The starting design was an antibody Fv modelled against a putative pterin-4-alpha-carbinolamine dehydratase from Actinomycetota. Its heavy chain made most of the contact, lying across a target helix and reaching a neighbouring strand and loops. Structures and binding effects here are all model predictions, and experiments might tell a different story.

The target: MADLIDGGRLAAWTAGRAWAQREGGLEREWTFPDFAAALEFVNAVGGLAEAQGHHPDIHLHDWNRVGLRLRTHSAGGITDHDLELAERVDELQDRPDGAG

The starting design, numbered sequentially along each chain: VH: QVQLVQSGAEVKKPGSSVKVSCKASGGIYYSGPISWVRQAPGQGLEWMGGIYPLLGLANYAQKFQGRVTITADESTSTAYMELSSLRSEDTAVYYCARLPETVKDSSDNVILLSNIWGQGTTVTVSS VL: QSALTQPASVSASPGQSITISCTGTSSDIGGYDYVSWYQQHPGKAPKLLIFDVSNRPSGVSHRFSGSKSGNTASLTISGLQAEDEADYYCASYVGSAIWVFGTGTKVTVL

Predicted starting complex, target first:
Amino acid sequence: MADLIDGGRLAAWTAGRAWAQREGGLEREWTFPDFAAALEFVNAVGGLAEAQGHHPDIHLHDWNRVGLRLRTHSAGGITDHDLELAERVDELQDRPDGAG
Amino acid sequence: QVQLVQSGAEVKKPGSSVKVSCKASGGIYYSGPISWVRQAPGQGLEWMGGIYPLLGLANYAQKFQGRVTITADESTSTAYMELSSLRSEDTAVYYCARLPETVKDSSDNVILLSNIWGQGTTVTVSS
Amino acid sequence: QSALTQPASVSASPGQSITISCTGTSSDIGGYDYVSWYQQHPGKAPKLLIFDVSNRPSGVSHRFSGSKSGNTASLTISGLQAEDEADYYCASYVGSAIWVFGTGTKVTVL
Repeated sequence: MADLIDGGRLAAWTAGRAWAQREGGLEREWTFPDFAAALEFVNAVGGLAEAQGHHPDIHLHDWNRVGLRLRTHSAGGITDHDLELAERVDELQDRPDGAG
Repeated sequence: QVQLVQSGAEVKKPGSSVKVSCKASGGIYYSGPISWVRQAPGQGLEWMGGIYPLLGLANYAQKFQGRVTITADESTSTAYMELSSLRSEDTAVYYCARLPETVKDSSDNVILLSNIWGQGTTVTVSS
Repeated sequence: QSALTQPASVSASPGQSITISCTGTSSDIGGYDYVSWYQQHPGKAPKLLIFDVSNRPSGVSHRFSGSKSGNTASLTISGLQAEDEADYYCASYVGSAIWVFGTGTKVTVL
């Protein structure tokens, strides 16, 4: 059973990351070059969600924008499952100088 | 760090086919397209085609339509380019690459997702 | 989709500035802000100098700058140095993972 993350720990985790806390969830949004790029990313997120057994809200909107919202509904907020998924999602994107 | 590692050099006869592999090692192969670009000796860069690996959606330059096939195998993190009906003018270095793709965050900051070139594969077509 | 048009060659003396043009259409340079520039020395893979028209990746000299107007993109090399002698290519995104490269420009440092 996943427990809600302590507020101080959550604040530390979000510092320096592109995820924001909003109404008991973690949110991040991207604007892609076109619809196909956005859809490719949605499929990648879907694969991670199925493998982890933890599913975000996925919003592909305005043809090339993807918003993700992560929370643990049964816990009524943000748990380590949400942080783990957020970190795996961030790892989907190559970095030229990337941490391997 | 992501690397694109290509298969070795090939010598082929006219009329045959070549299949070059491109393995993404140490990195992310799930999100973003992979392109194939060639360069004949003394010539410029020529985009041949690309694929979104998860969608399986491949697009080709008109010049190569009907002769080139680009595929991806998610289980091995490997893309392939096959060029058929080879001619002497197909002698070139063939690169796989993740060409610059950027996204914007909610503050309009531009994030460069990828710019990675494989080492190149020399294909020589001669009788 | 025709290759983007670049001058075949440009030359200048050390310390001078040069500008390389890259002309396309409303379907590529005119329609997208995804223009890149590459430098290629003999025997090497292309090196990215500019992405998204005017942005420099980390580690690229501020002597390189990019811009566009209408269907023409431009790369400016200021303070020309001997190591800038190379081939230069523009490229433009045209959607759905499709790219088009320019014809290439040989830069000679006199």

Heavy Y52, L54 and L55 in CDR-H2 covered the target helix around E40. In CDR-H3, heavy V103 and K104 met the target's strand near T31, while heavy E101 and light Y34 touched target P33. Light Y93 and S96 hydrogen-bonded to target D34, and heavy R98 paired with target D94. This was our first working design.

Heavy I28V/L57E was predicted to bind far worse. Heavy I28, in CDR-H1, had made no steady contact, and heavy L57, in CDR-H2, only grazed target A36. The mutant could not be placed reliably. A new negative charge near an acidic surface may have hurt, but the contacts could not establish that.

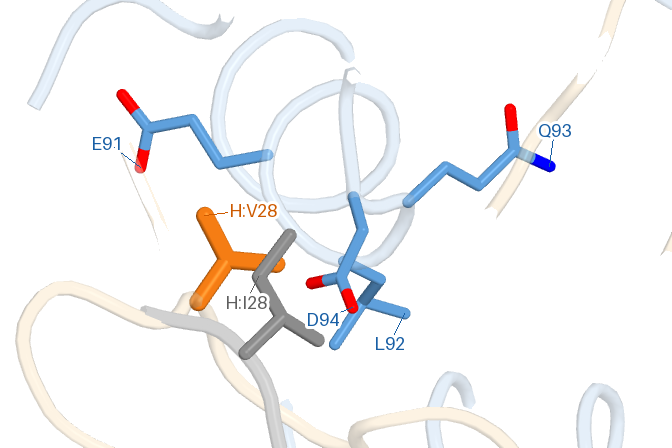
Heavy I28V is overlaid on the earlier pose near target E91 to D94, with the old side chain gray, the new one orange and the target blue. Here and below, any dashes link polar atoms that lie close in one sampled model; the text follows the consensus of the predictions, so the two can differ.

Heavy Y30F scored level with the working design. This CDR-H1 tyrosine had only brushed target E40, A44 and L92, and phenylalanine found no lasting contact, so the hydroxyl apparently contributed little in this pose.

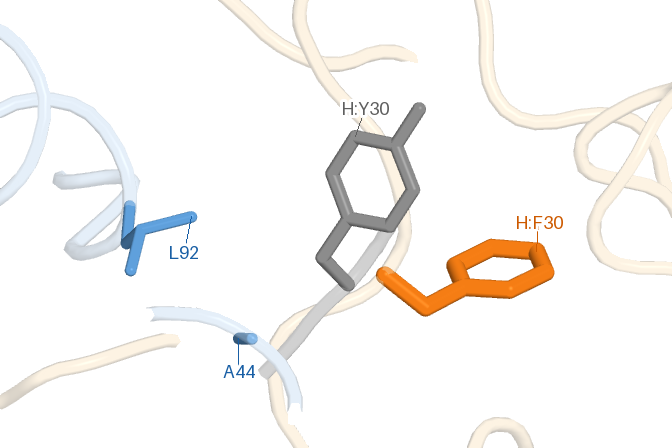
Heavy Y30F is shown with target A44 and L92.

With heavy L54E/K104E, the modelled interaction got weaker. Heavy L54 had rested against target E40, N43 and A44, and heavy K104 had bonded backbone to backbone with target T31. No dependable pose remained. Repulsion from the acidic target was plausible, though either glutamate could have been responsible.

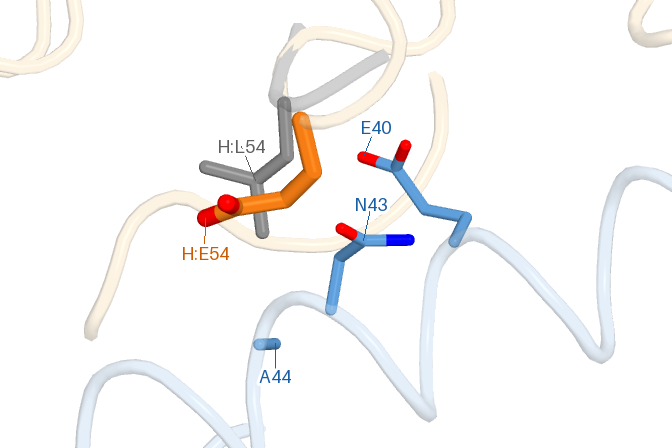
Heavy L54E is shown with target E40, N43 and A44.

Heavy R98S left predicted binding about the same. The salt bridge from the base of CDR-H3 to target D94 vanished, and serine put nothing in its place. Exposed ion pairs often add little, because water satisfies both partners nearly as well.

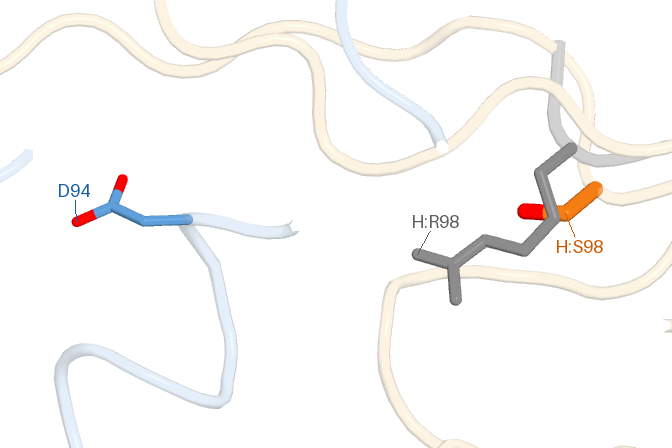
Heavy R98S is shown with target D94.

Heavy E101F was predicted to bind better and became the working design. Glutamate had touched only target P33, whereas phenylalanine also reached target A37, and heavy Y30 settled against target A44. A ring probably suited this nonpolar patch better than a carboxylate close to target D34.

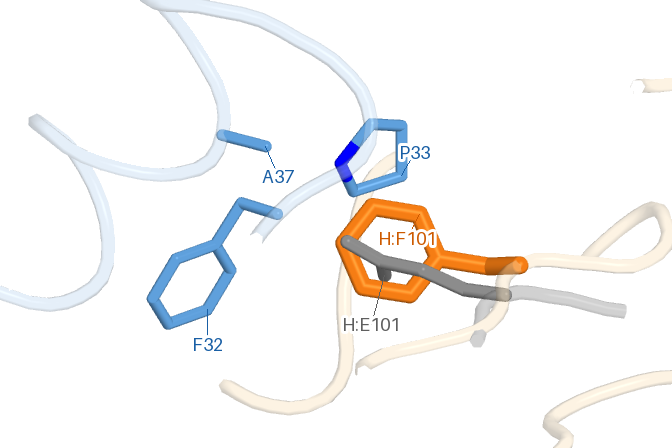
Heavy E101F is shown with target F32, P33 and A37.

Heavy L54R/F101V scored below the working design. Arginine kept the leucine's contacts but formed no salt bridge with target E40, while valine held target P33 and lost A37. The pose shifted, and new bonds from CDR-H3 to target R28 and E29 did not compensate. Losing the ring was a likely cost, although the mutations were not separated.

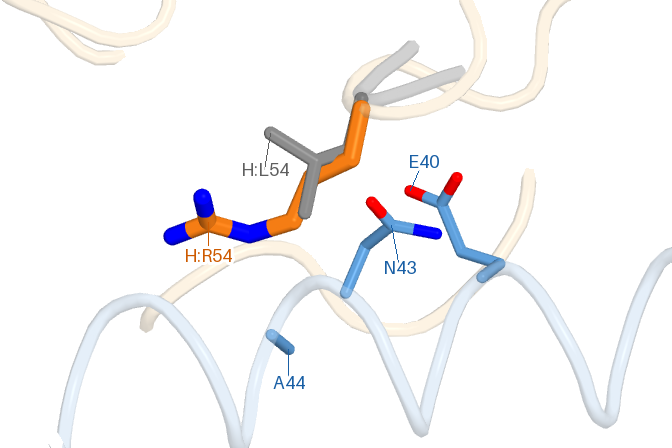
Heavy L54R is shown with target E40, N43 and A44.

Combining heavy V103I with light Y34F made the modelled interaction stronger, and both mutations were carried forward. Isoleucine lay against target W30 and F32, as valine had, and the phenylalanine in CDR-L1 stayed on target P33. Both made nonpolar contacts more hydrophobic, but unchanged partners left the source of the gain unclear.

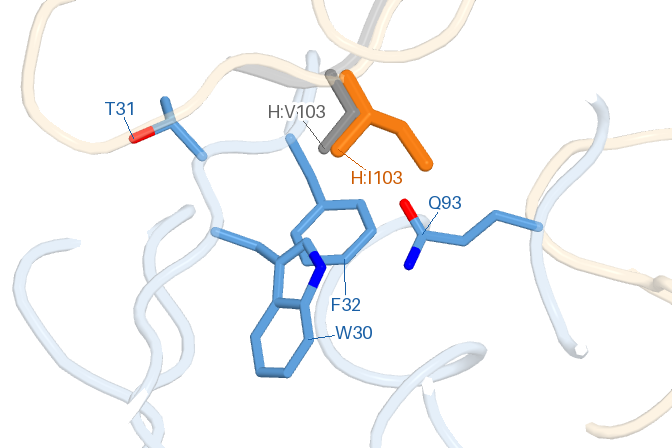
Heavy V103I is shown with target W30, T31, F32 and Q93.

Heavy L54I was predicted to bind about as well, so leucine stayed. Isoleucine preserved the backbone bond to target E40 and the packing along the helix, suggesting that branching mattered little. New hydrogen bonds from heavy S31 to target D94 brought no net benefit.

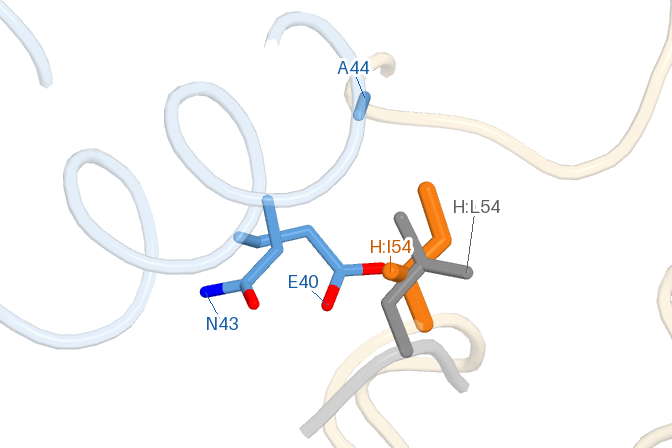
Heavy L54I is shown with target E40, N43 and A44.

Heavy F101L with light Y93K scored far below the working design. Leucine kept target P33 but no longer reached A37. In CDR-L3, lysine replaced the tyrosine's hydrogen bond and packing at target D34 with a salt bridge, and light S96 lost its backbone bond there. An ion pair seemed a poor exchange for two fitted rings.

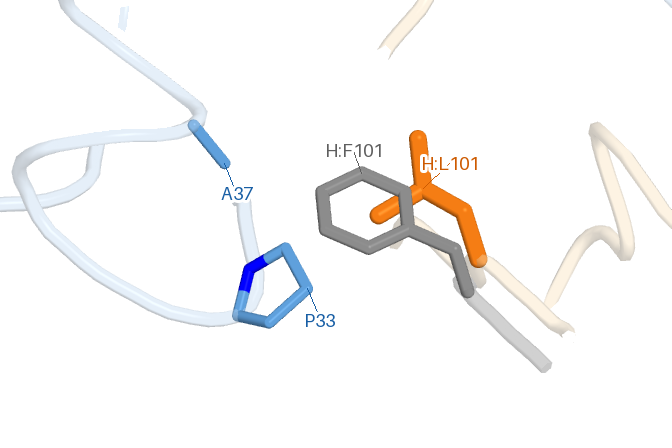
Heavy F101L is shown with target P33 and A37.

Heavy I28S/N115D made no real difference to the modelled interaction and was not kept. Neither original residue had held the target steadily. Serine only skimmed target L92, and the aspartate in CDR-H3 found no partner.

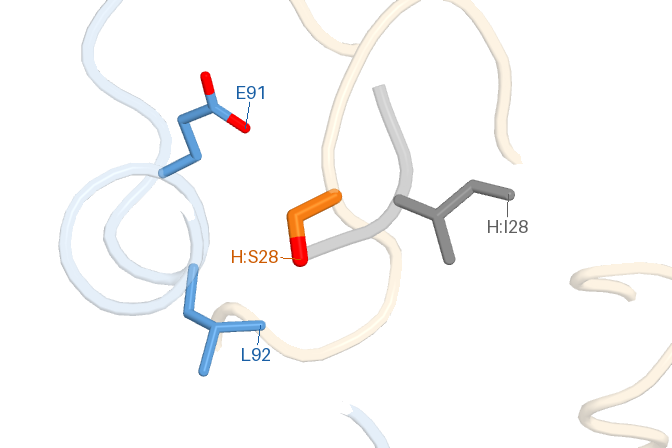
Heavy I28S is shown with target E91 and L92.

Light F34G was predicted to bind worse. Glycine gave up the packing on target P33, and a new backbone bond from light S58 to target D97 did not make up for it. As a lone mutation, it gave good evidence that covering the proline mattered, though added loop flexibility may also have counted.

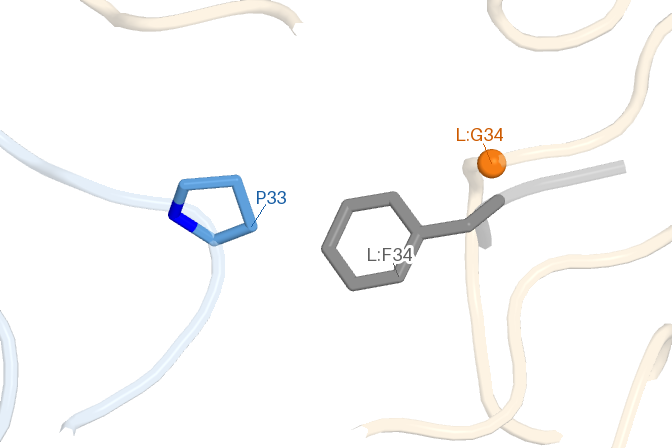
Light F34G is shown with target P33.

The modelled interaction became far weaker with heavy Y52D/S114H plus light S58T, and no trustworthy pose emerged. Heavy Y52 had spanned target A36, A37 and E40, whereas heavy S114 had no steady partner and light S58 only brushed the target's tail. The likeliest cause was replacing a ring with an acid between target D34 and E40.

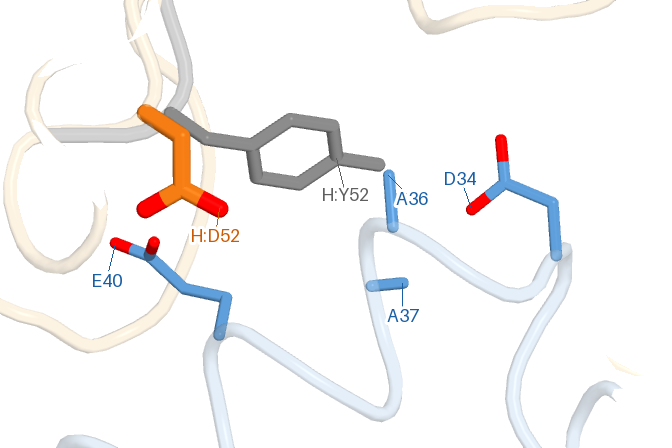
Heavy Y52D is overlaid on the earlier pose with target D34, A36, A37 and E40.

Heavy Y29G/Y52I with light F34Y was predicted to bind much worse. Heavy position 29 made no steady contact either way, and light Y34 still met target P33. Isoleucine kept target E40 but lost A36 and A37, the pose moved, and heavy L55 lost its backbone bond to target E40. This suggested that a flat ring was needed over the alanines, although the other mutations could have contributed.

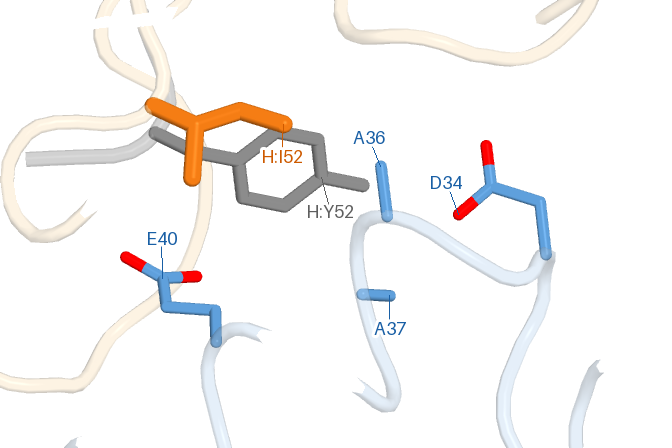
Heavy Y52I is shown with target D34, A36, A37 and E40.

Heavy F101Y with light Y93G scored below the working design. The new tyrosine still covered target P33 and A37, but glycine abandoned the packing and hydrogen bond at target D34. Light S96 added a bond there, yet the missing light-chain ring remained the more plausible explanation.

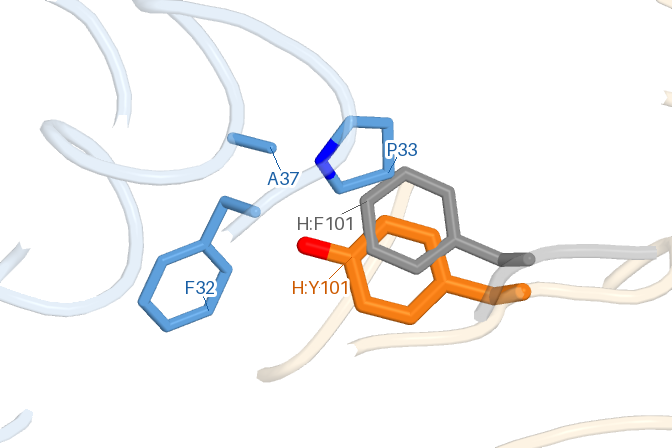
Heavy F101Y is shown with target F32, P33 and A37.

Heavy I28S/Y29K/Y52F strengthened the modelled interaction and became the working design. Where isoleucine had made no steady contact, serine hydrogen-bonded to the backbone of target L92 and D94. Lysine only grazed target L92, and phenylalanine kept the tyrosine's footprint. Heavy Y30 now lay against target F32 and E40 and bonded to the backbone of A37. Since the same serine had done little beside heavy N115D, CDR-H1 may have needed the combination to settle this way.

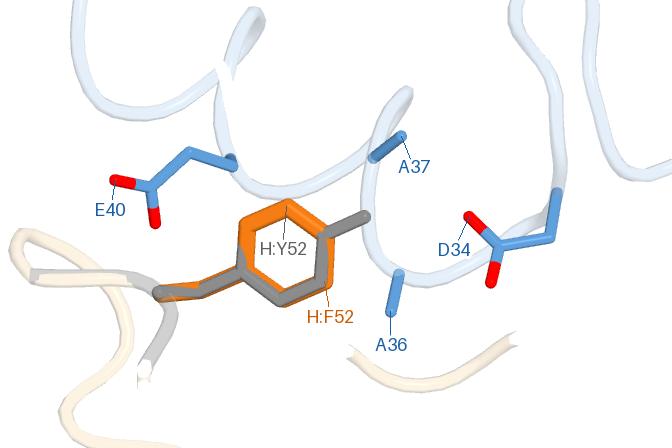
Heavy Y52F is shown with target D34, A36, A37 and E40.

Heavy F52Y/K104H/L112Y was predicted to bind worse. The restored hydroxyl bonded to target D34, histidine kept the backbone bond to target T31, and heavy Y112 reached target Q93 and D94, which leucine had not. However, heavy L113 left target Q93, and heavy Y30 lost its backbone bond to target L92. The bulkier CDR-H3 residue may have disturbed its neighbours.

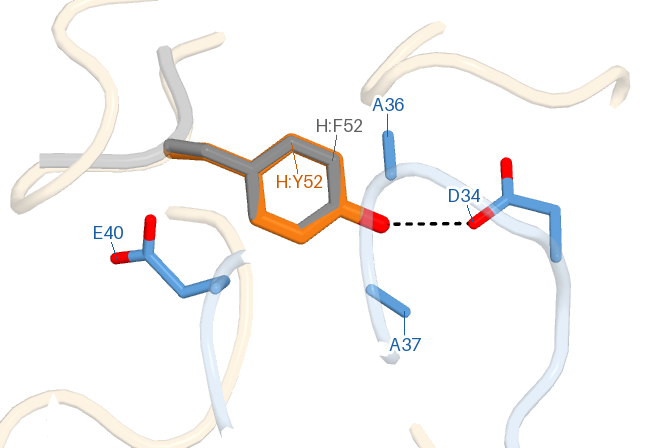
Heavy F52Y is shown with target D34, A36, A37 and E40.

Light F34Y/P57E/S96F weakened the modelled interaction. Tyrosine stayed on target P33, glutamate gave a previously unengaged CDR-L2 position a salt bridge to target R95, and phenylalanine kept the backbone bond to target D34 while adding packing on A36. Light Y93 stopped packing against target D34, but with so much gained, the contacts did not readily explain the decline.

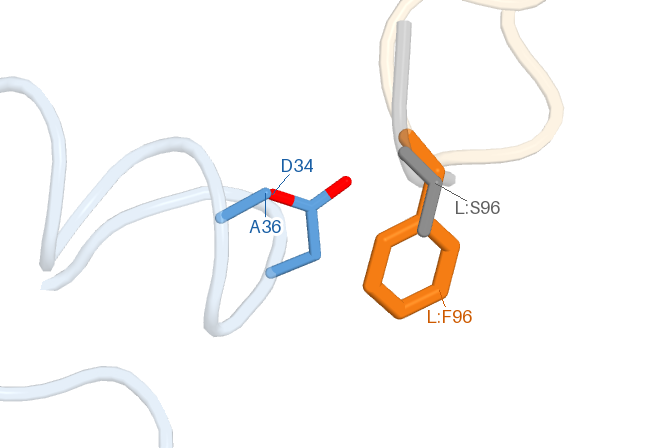
Light S96F is shown with target D34 and A36.

Heavy Y30R/L54F scored about even with the working design and was not adopted. Arginine gave up the tyrosine's extensive contacts and merely brushed target L92 to R95. Phenylalanine retained the leucine's contacts, and heavy S31 moved against target F41. Either compensation occurred, or heavy Y30 mattered less than its contacts implied.

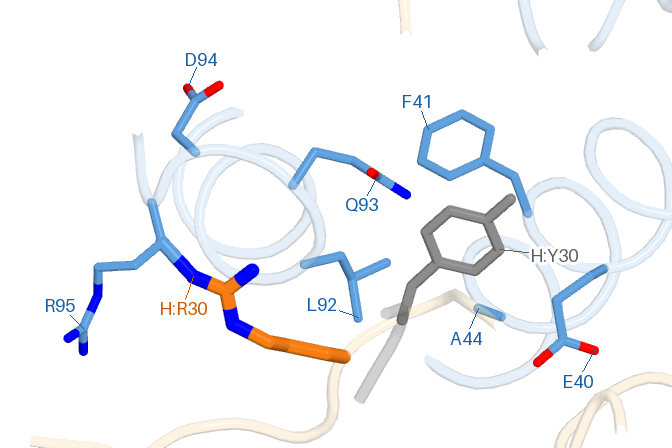
Heavy Y30R is shown with target E40, F41, A44 and L92 to R95.

The best design overall carried heavy I28S/Y29K/Y52F/E101F/V103I and light Y34F. It was predicted to bind far better than the start, with a confidently modelled interface.

Its sequence: VH: QVQLVQSGAEVKKPGSSVKVSCKASGGSKYSGPISWVRQAPGQGLEWMGGIFPLLGLANYAQKFQGRVTITADESTSTAYMELSSLRSEDTAVYYCARLPFTIKDSSDNVILLSNIWGQGTTVTVSS VL: QSALTQPASVSASPGQSITISCTGTSSDIGGYDFVSWYQQHPGKAPKLLIFDVSNRPSGVSHRFSGSKSGNTASLTISGLQAEDEADYYCASYVGSAIWVFGTGTKVTVL

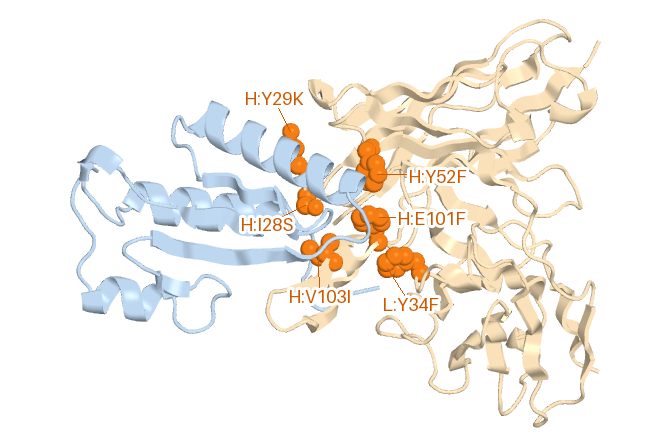
The final complex is shown with the target pale blue, the binder pale orange and the mutated side chains as orange spheres.

For this target, the predictions favored aromatic rings over the small nonpolar residues P33, A36 and A37. Phenylalanine at heavy 101 and light 34 had the most direct support, while a ring at heavy 52 and tyrosine at light 93, beside target D34, were supported only by combined mutants. They also favored hydrophobic side chains at heavy 54 and 103, with some freedom of shape. Heavy S28 fitted against the target backbone at L92 and D94 in the right company, and backbone bonds to target T31, D34 and E40 ran through the best design.

The predictions argued against shrinking those rings or adding acids to CDR-H2 near the target's acidic helix. Salt bridges offered no evident advantage, and extra contacts alone were a poor guide to better modelled binding.